The starting design was a 72-residue minibinder that laid its first and third helices against a putative pre-16S rRNA nuclease from Actinomycetota, possibly one domain of that protein.

Target sequence: MKALALDLGRARTGVAVSDPTGTLVRPLPVIREVDGPGGAAELDAVIAREAPEVIVIGQPLLMSGEAGEQAHHASSFAGRLRSRVDARVLLVDERMSTVEAERRARESGSATDIDSLAACVILEVWLAAQQEAA

Starting binder sequence: NMSIIDYMLEGEKIARRLIKKYGGDFDKAFEELKKEAKELLEKNGITNEEEQKRHIEQFKYFLEEALKKAQQ

Predicted structure:
Amino acid sequence: MKALALDLGRARTGVAVSDPTGTLVRPLPVIREVDGPGGAAELDAVIAREAPEVIVIGQPLLMSGEAGEQAHHASSFAGRLRSRVDARVLLVDERMSTVEAERRARESGSATDIDSLAACVILEVWLAAQQEAA
Amino acid sequence: NMSIIDYMLEGEKIARRLIKKYGGDFDKAFEELKKEAKELLEKNGITNEEEQKRHIEQFKYFLEEALKKAQQ
């Protein structure tokens, strides 16, 4: 199952994709201003090229579990995306993904953009949950 | 124990180093990348040939990206 993950932000959106078997992940270039015409076109091109079956969008809930402005933005974005793609669009809790991405970036010395590394973490967690559910 | 992201990050580091080492000679860098990738994978218990091929293809992608960045 090929999946694509988004670490959504207004200015910068991290992107990651799995291999067709769902056992590997890799980062893709950050998309700037994804709500703007250029960013939306870039995202559409990525989705068309990668042809994912599932698109996973991190929902950045507050640590209390409540939805703040960013989480509402993610929900609205997911709704708009569903209207223009065939892939299943899911929202997932990503409260810990940014912290984990920052830790891994520091330890590895990776050149990968931190936003796309966070998208990799979102995707890794989601894929692992799918395997355990089977 | 290495997670799938740990392998990804190691592959990225190997790719950057090899592009720099071989001055952008992709073919030489890729031959060495295959050797280093196999060694890394086997040290961590990944001996299945098809699984190794999937990891090597991802490392090759990072080699291609490293080459593009070196040409900027």
């Amino acid at each position: 199952m090929k999946a694509l993950a988004l670490d959504l932000g207004r200015a910068r959106t991290g992107v990651a994709v799995s291999d067709p078997t769902g056992t590997l992940v890799r980062p893709l270039p950050v998309i700037r201003e994804v709500d703007g015409p250029g960013g939306a076109a870039e995202l559409d091109a990525v989705i068309a090229r990668e042809a994912p079956e599932v698109i996973v969008i991190g929902q950045p809930l507050l640590m209390s579990g409540e939805a703040g402005e960013q989480a509402h933005h993610a929900s609205s974005f997911a709704g708009r995306l569903r209207s223009r793609v065939d892939a299943r669009v899911l929202l997932v809790d990503e409260r810990m993904s940014t912290v984990e991405a920052e830790r891994r970036a520091r330890e590895s010395g990776s050149a990968t953009d931190i936003d796309s590394l966070a998208a990799c973490v979102i995707l890794e967690v989601w894929l692992a949950a799918q395997q355990e559910a089977a | 124990n290495m997670s799938i992201i740990d392998y990804m990050l190691e592959g990225e580091k190997i790719a950057r180093r090899l592009i720099k080492k071989y001055g952008g000679d992709f073919d030489k860098a890729f031959e060495e990348l295959k050797k280093e990738a196999k060694e890394l994978l086997e040290k961590n218990g990944i001996t299945n040939e098809e699984e190794q091929k999937r990891h090597i293809e991802q490392f090759k992608y990072f080699l291609e990206e490293a080459l593009k960045k070196a040409q900027q």

All structures were computed, and each outcome reflects how a model judged the interface, with nothing measured.

On the binder's helix 1, Ile4, Ile5 and Met8 covered the target's Val25–Pro27 strand and the helical residues Arg104, Cys120, Val121 and Glu124. Just ahead of them, Ser3 hydrogen-bonded to target Glu124, while farther along Leu9, Glu12 and Arg16 met the target's Ser108–Thr112 stretch. On helix 3, Arg54 formed a salt bridge with target Asp19, and His55, Gln58, Tyr61 and Phe62 lined the target strand from Leu24 to Pro27.

Each variant was compared with its parent, the best design up to that point. Changes always refer to binder residues.

With Met8Val/Arg16Tyr/His55Tyr, predicted affinity fell sharply. In the parent, Met8 lay against target Val25, Arg26, Pro27 and Cys120, Arg16 bonded to the Gly109 backbone, and His55 rested on Leu24. The variant could not be placed reliably, and no single change could be blamed.

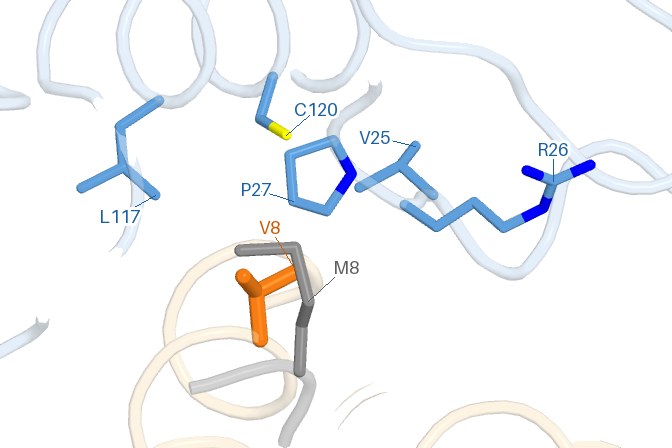
Met8Val beside target Val25, Pro27 and Cys120, with the old side chain gray, the new one orange and the target's residues blue. The close-ups each come from a single predicted structure, whose polar contacts are dashed; only those that persist from model to model count as bonds in the text.

Asp6Glu/Met8Tyr/Arg16Ile also brought a steep fall in predicted affinity, leaving the binding position uncertain. Asp6 had no consistent target contact. A rigid tyrosine may have crowded the space that flexible Met8 filled, and isoleucine could not supply Arg16's side-chain hydrogen bond, but neither effect was isolated.

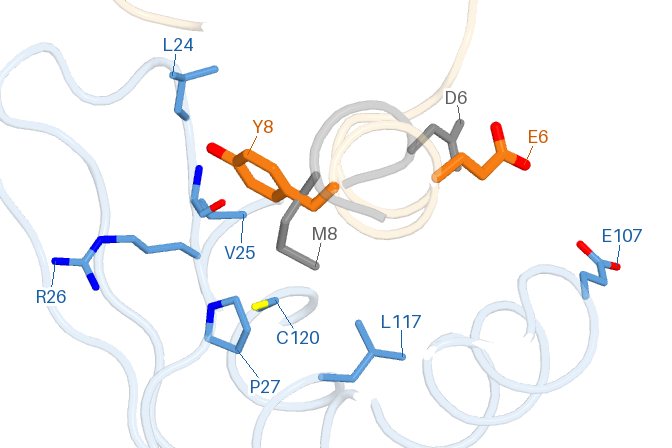
Met8Tyr and Asp6Glu laid onto the parent's pose, near target Val25, Pro27, Glu107 and Cys120.

For Met8Val alone, predicted affinity fell a long way. No dependable complex emerged. Valine is shorter than methionine and branches near the backbone, so in this parent it may have left the space between the target's strand and Cys120 underfilled.

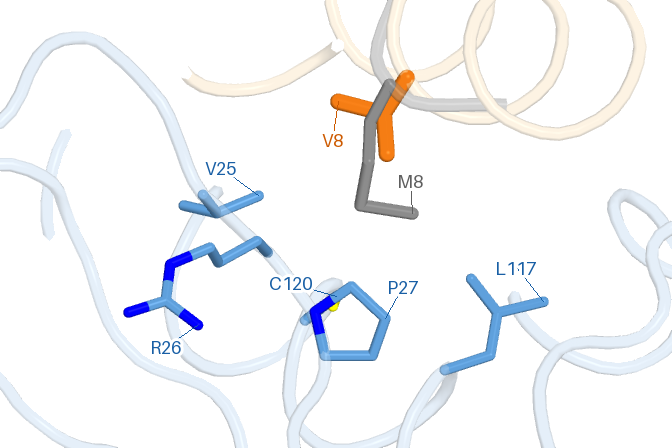
Met8Val superimposed on the parent's pose, with target Val25, Arg26, Pro27 and Cys120.

Ile5Val/Ala66Ser raised predicted affinity and became the parent. Val5 kept isoleucine's contacts with target Arg104, Cys120, Val121 and Glu124, and added a backbone hydrogen bond to Glu124. The smaller side chain may have let the start of helix 1 settle closer. Position 66, on helix 3, had no lasting target contact before or after, though a contribution from it could not be excluded.

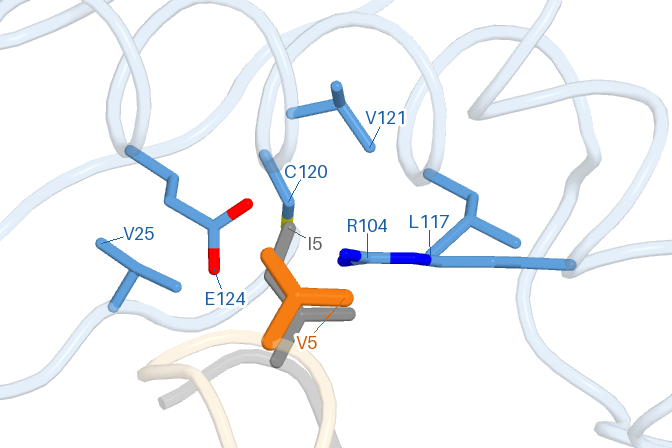
Ile5Val among target Arg104, Cys120, Val121 and Glu124.

When His55Tyr was made on this parent, predicted affinity fell markedly. Tyrosine sat against target Leu24 just as histidine had, so the contacts did not explain the loss.

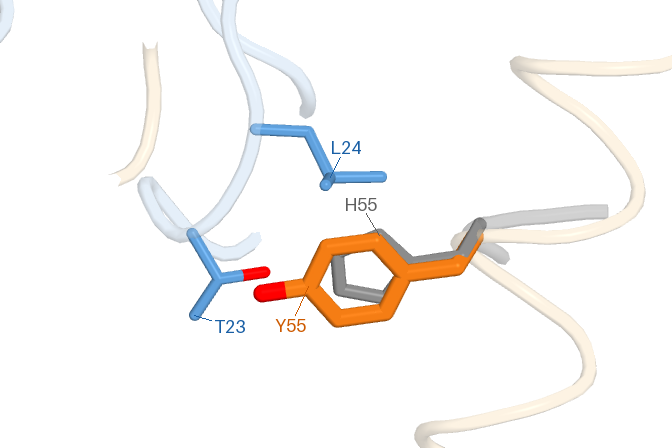
His55Tyr next to target Thr23 and Leu24.

Met8Val, now in the presence of Val5 and Ser66, again lowered predicted affinity greatly. Methionine had still spanned the target's strand and Cys120, and without it the model found no convincing arrangement. These surroundings evidently did not make up for the shorter side chain.

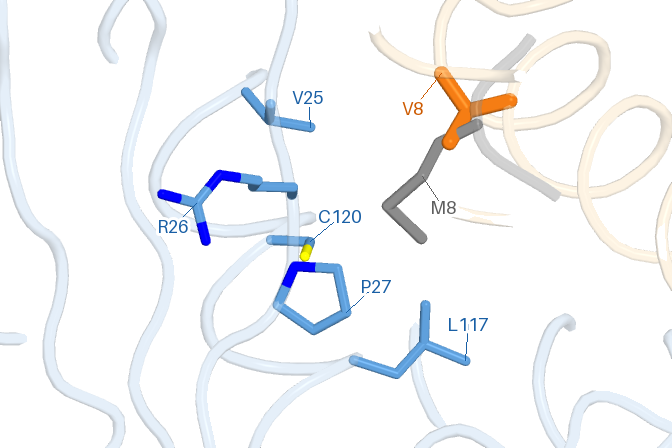
Met8Val laid onto the parent's pose, facing target Val25, Pro27 and Cys120.

Tyr61Met produced a large fall in predicted affinity. Tyr61 only grazed target Arg26 in this parent, yet the variant lacked a reliable placement. An aromatic ring may have helped to brace helix 3, but so light a contact explained little.

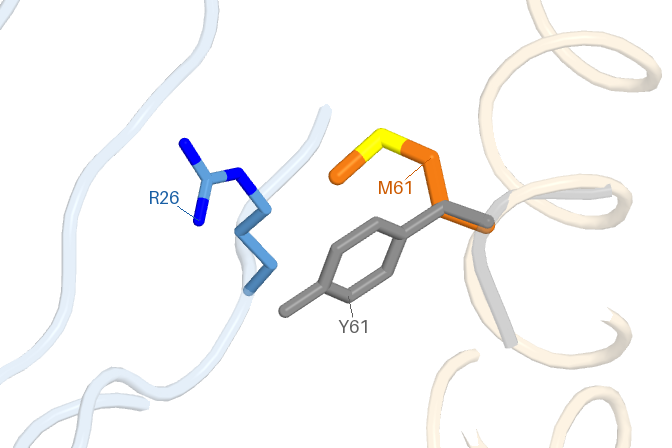
Tyr61Met overlaid on the parent's pose beside target Arg26.

After Met8Gly/Arg16Tyr/Phe62Asn, predicted affinity fell far below the parent's, with no trustworthy model of the complex. Met8 and Phe62 had both covered target Pro27, so the variant stripped nonpolar surface from one patch while also replacing the arginine that bonded to Gly109. Glycine may additionally have loosened helix 1.

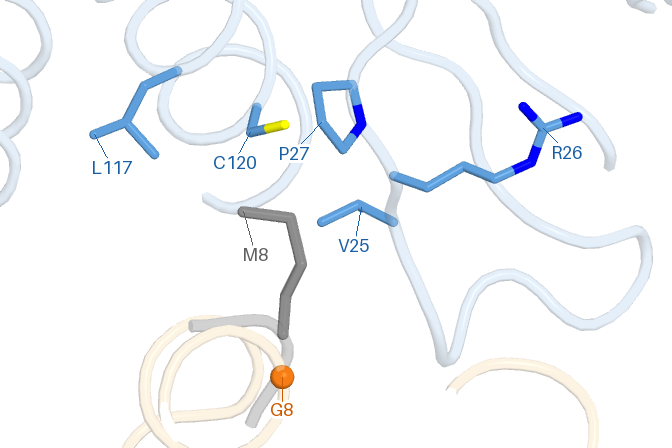
Met8Gly on the parent's pose, opposite target Val25, Pro27 and Cys120.

Asp6Glu/Arg16Phe sent predicted affinity down steeply, and the binder's position was unresolved. Asp6 had only brushed target Arg104, and glutamate preserved its charge. The likelier cause was that phenylalanine could not donate Arg16's hydrogen bond to the Gly109 backbone, although the changes were not separated.

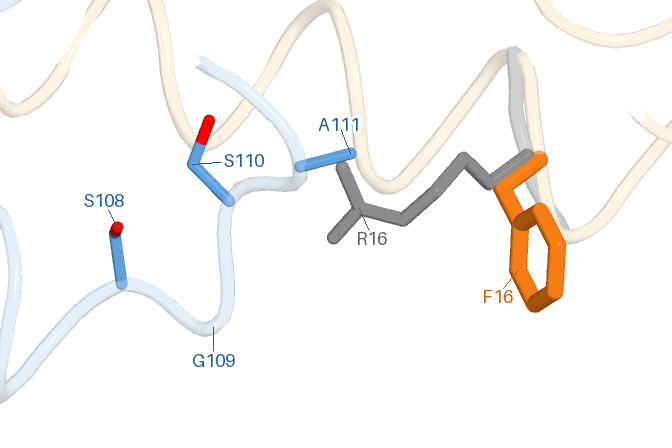
Arg16Phe laid onto the parent's pose along target Ser108, Gly109, Ser110 and Ala111.

With Ile4His, predicted affinity fell. Histidine retained the packing on target Thr23, Leu24 and Val25 and the backbone bond to Glu124. It also packed against Glu124 and Leu127 and bonded to the Gly22 backbone, but at the other end of the helix Arg16 lost its bond to Gly109. The polar ring may have shifted helix 1, gaining local contacts at a distant cost.

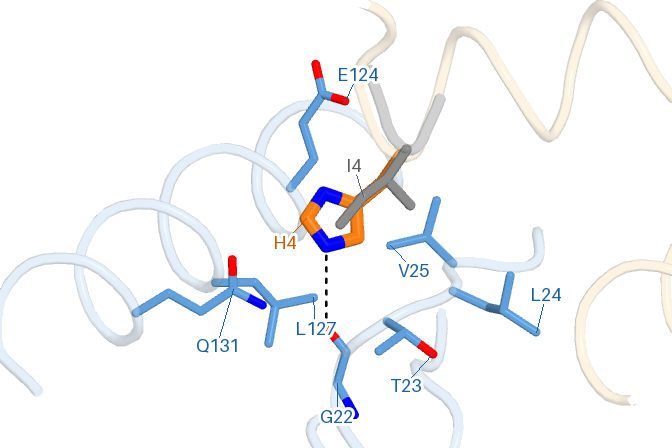
Ile4His surrounded by target Gly22, Thr23, Leu24, Val25, Glu124 and Leu127.

Val5Glu led to a severe fall in predicted affinity and no credible docked structure. Although target Arg104 was nearby, valine also lay against Cys120, Val121 and Glu124. A carboxylate there would probably be partly buried and repelled by Glu124.

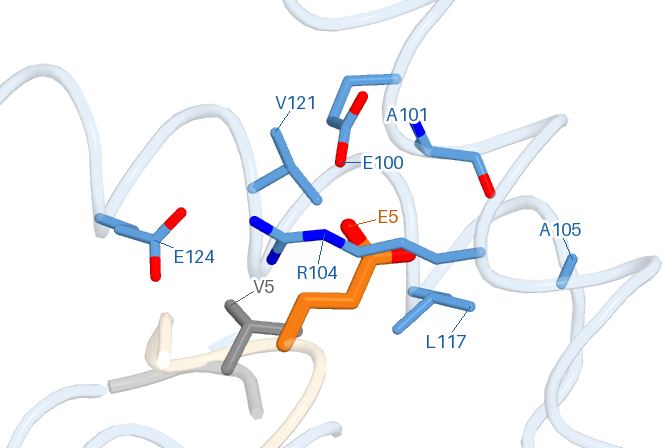
Val5Glu superimposed on the parent's pose near target Arg104, Val121 and Glu124.

For Arg54Ala/His55Phe/Ser66Tyr, all on helix 3, predicted affinity fell heavily. Arg54 had leaned on target Thr21 in this parent and His55 on Leu24, while Ser66 had no regular partner. Losing arginine's reach to the target loop was a plausible cause, but the variant's placement was too uncertain to tell.

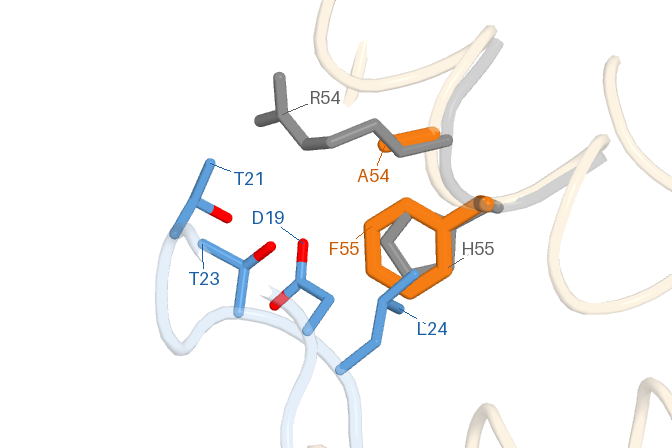
Arg54Ala and His55Phe by target Asp19, Thr21, Thr23 and Leu24.

Leu9Val/Glu12Gln/Phe62Tyr cut predicted affinity drastically and gave no well-defined complex. Leu9 had reached target Arg104 and Ser108, Glu12 had bonded to Ser110 and Thr112, and Phe62 had covered Pro27. Each change looked conservative, but together they shortened a nonpolar side chain, neutralized a hydrogen-bond acceptor and added a hydroxyl to a packing ring.

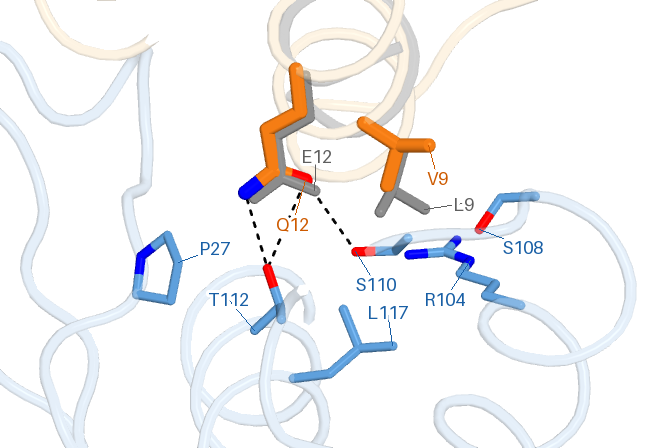
Glu12Gln and Leu9Val with target Arg104, Ser108, Ser110 and Thr112.

With Ser3Tyr/Val5Tyr, the fall in predicted affinity was large. Ser3 had hydrogen-bonded to target Arg104 and Glu124, and Val5 had nestled against the same residues. The model could not settle on a position, perhaps because two bulky rings prevented this close approach.

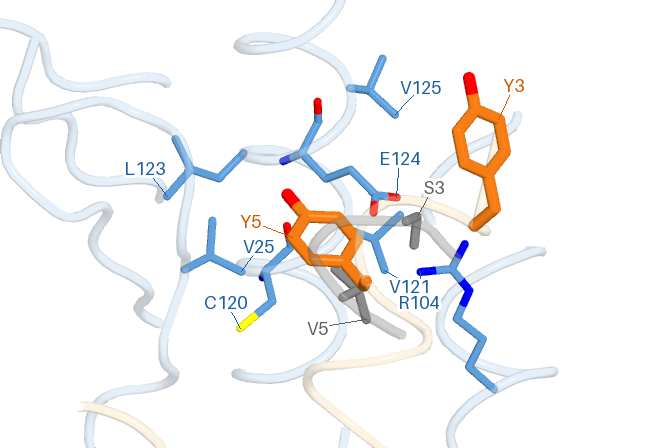
Val5Tyr and Ser3Tyr overlaid on the parent's pose against target Arg104, Cys120, Val121 and Glu124.

Ile4Phe lowered predicted affinity substantially, leaving no secure placement. Isoleucine had fitted against target Thr23, Leu24 and Val25. Taken with the histidine result, this suggested that a ring suited the site poorly even when it was nonpolar.

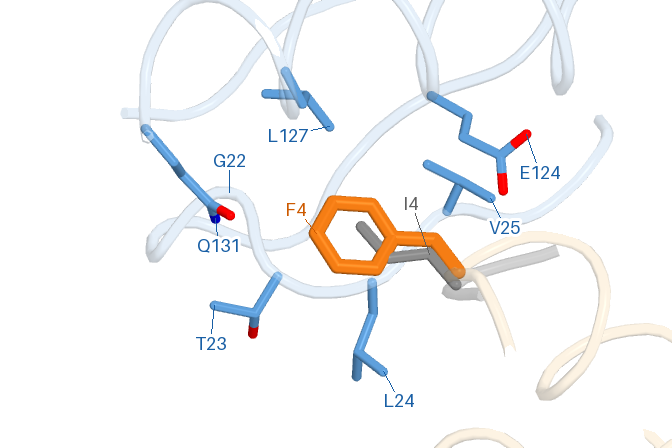
Ile4Phe near target Thr23, Leu24, Val25, Glu124 and Leu127.

With Gln58Tyr, predicted affinity rose, and the variant was carried forward. Tyrosine preserved glutamine's contact with target Leu24 and its hydrogen bond to the Val25 backbone, while adding packing on Val25. It probably suited this strand by combining a polar tip with a broad nonpolar face. Elsewhere, binder Ile4 gained contact with target Leu127, Tyr7 with Leu24 and Glu12 with Ser110, though Ser3 lost its bond to Arg104.

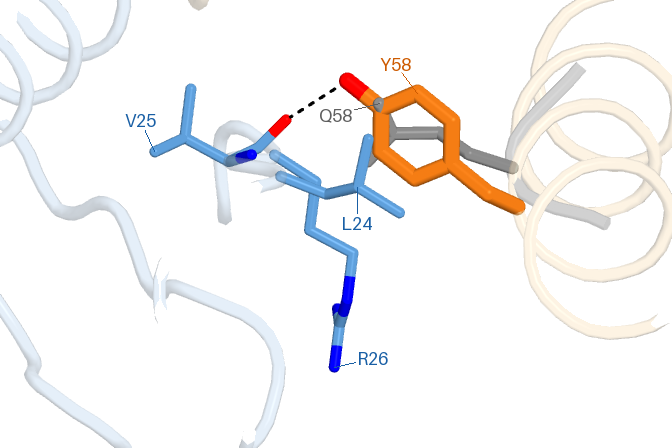
Gln58Tyr against target Leu24, Val25 and Arg26.

Met8Val/His55Tyr/Tyr61Trp gave a rise in predicted affinity and was kept. Val8 held on to target Val25, Pro27 and Cys120 but no longer reached Arg26. Tyr55 packed against Leu24, which histidine had scarcely touched in this parent. Trp61 gave up tyrosine's bond to the Pro27 backbone and spread across Arg26, Pro27 and Leu28. Binder Leu9 gained target Ser110 and Leu117, and Ile4 traded packing on Leu24 for Glu124, while Glu12 lost its bonds to Thr112.

Met8Val and His55Tyr had each been costly alone, so their effects appeared to depend on their neighbors. The larger rings of Tyr58 and Trp61 may have covered strand surface that valine left open, but no variant isolated that effect.

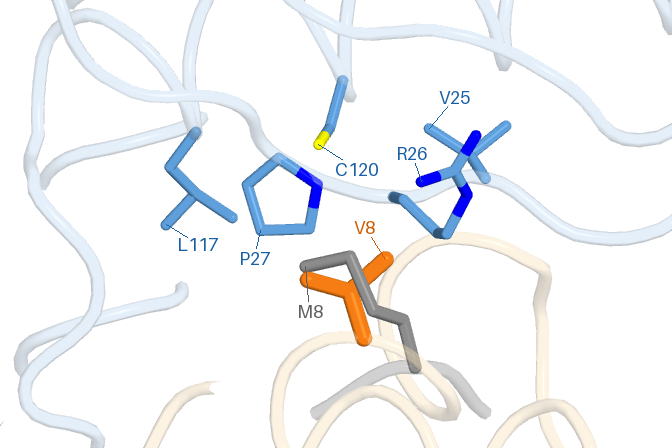
Met8Val with target Val25, Arg26, Pro27, Leu117 and Cys120.

This was the best design overall, carrying Ile5Val/Met8Val/His55Tyr/Gln58Tyr/Tyr61Trp/Ala66Ser. Its interface was modelled with confidence, and its predicted affinity stood far above that of the starting design.

Final binder sequence: NMSIVDYVLEGEKIARRLIKKYGGDFDKAFEELKKEAKELLEKNGITNEEEQKRYIEYFKWFLEESLKKAQQ

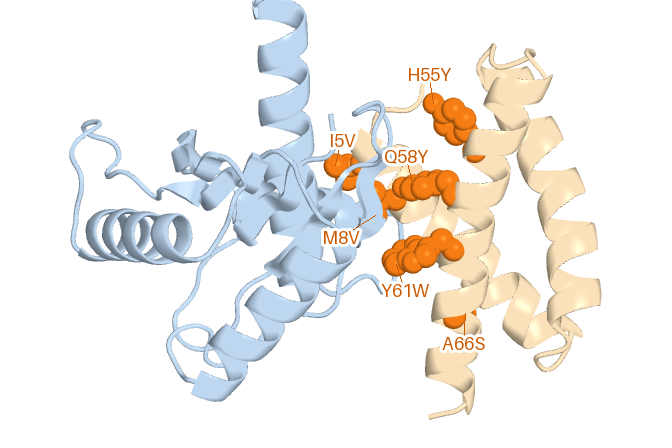
The whole final complex, with the target pale blue, the binder pale orange and side chains that differ from the start as orange spheres.

For this target, the predictions favored compact aliphatic side chains early in the binder's helix 1: isoleucine at position 4 against target Val25 and Leu127, and valine at position 5 against Cys120 and Val121. Rings at either position and an acid at position 5 fared badly. The best design also retained Ser3 bonding to target Arg104 and Glu124, Leu9 reaching Leu117, and Glu12, Lys13 and Arg16 bonding along Ser108–Ala111. Replacing Ser3, Leu9, Glu12 or Arg16 always accompanied a predicted loss, though none was changed alone.

On helix 3, the predictions favored aromatic cover for the target's Leu24–Leu28 stretch, with Tyr58 best supported and Trp61 and Phe62 over Pro27. Arg54 supplied a positive charge for target Asp19. They argued against giving up the ring at position 61, and against introducing Val8 or Tyr55 singly, since those two were favored only together, alongside Tyr58 and Trp61.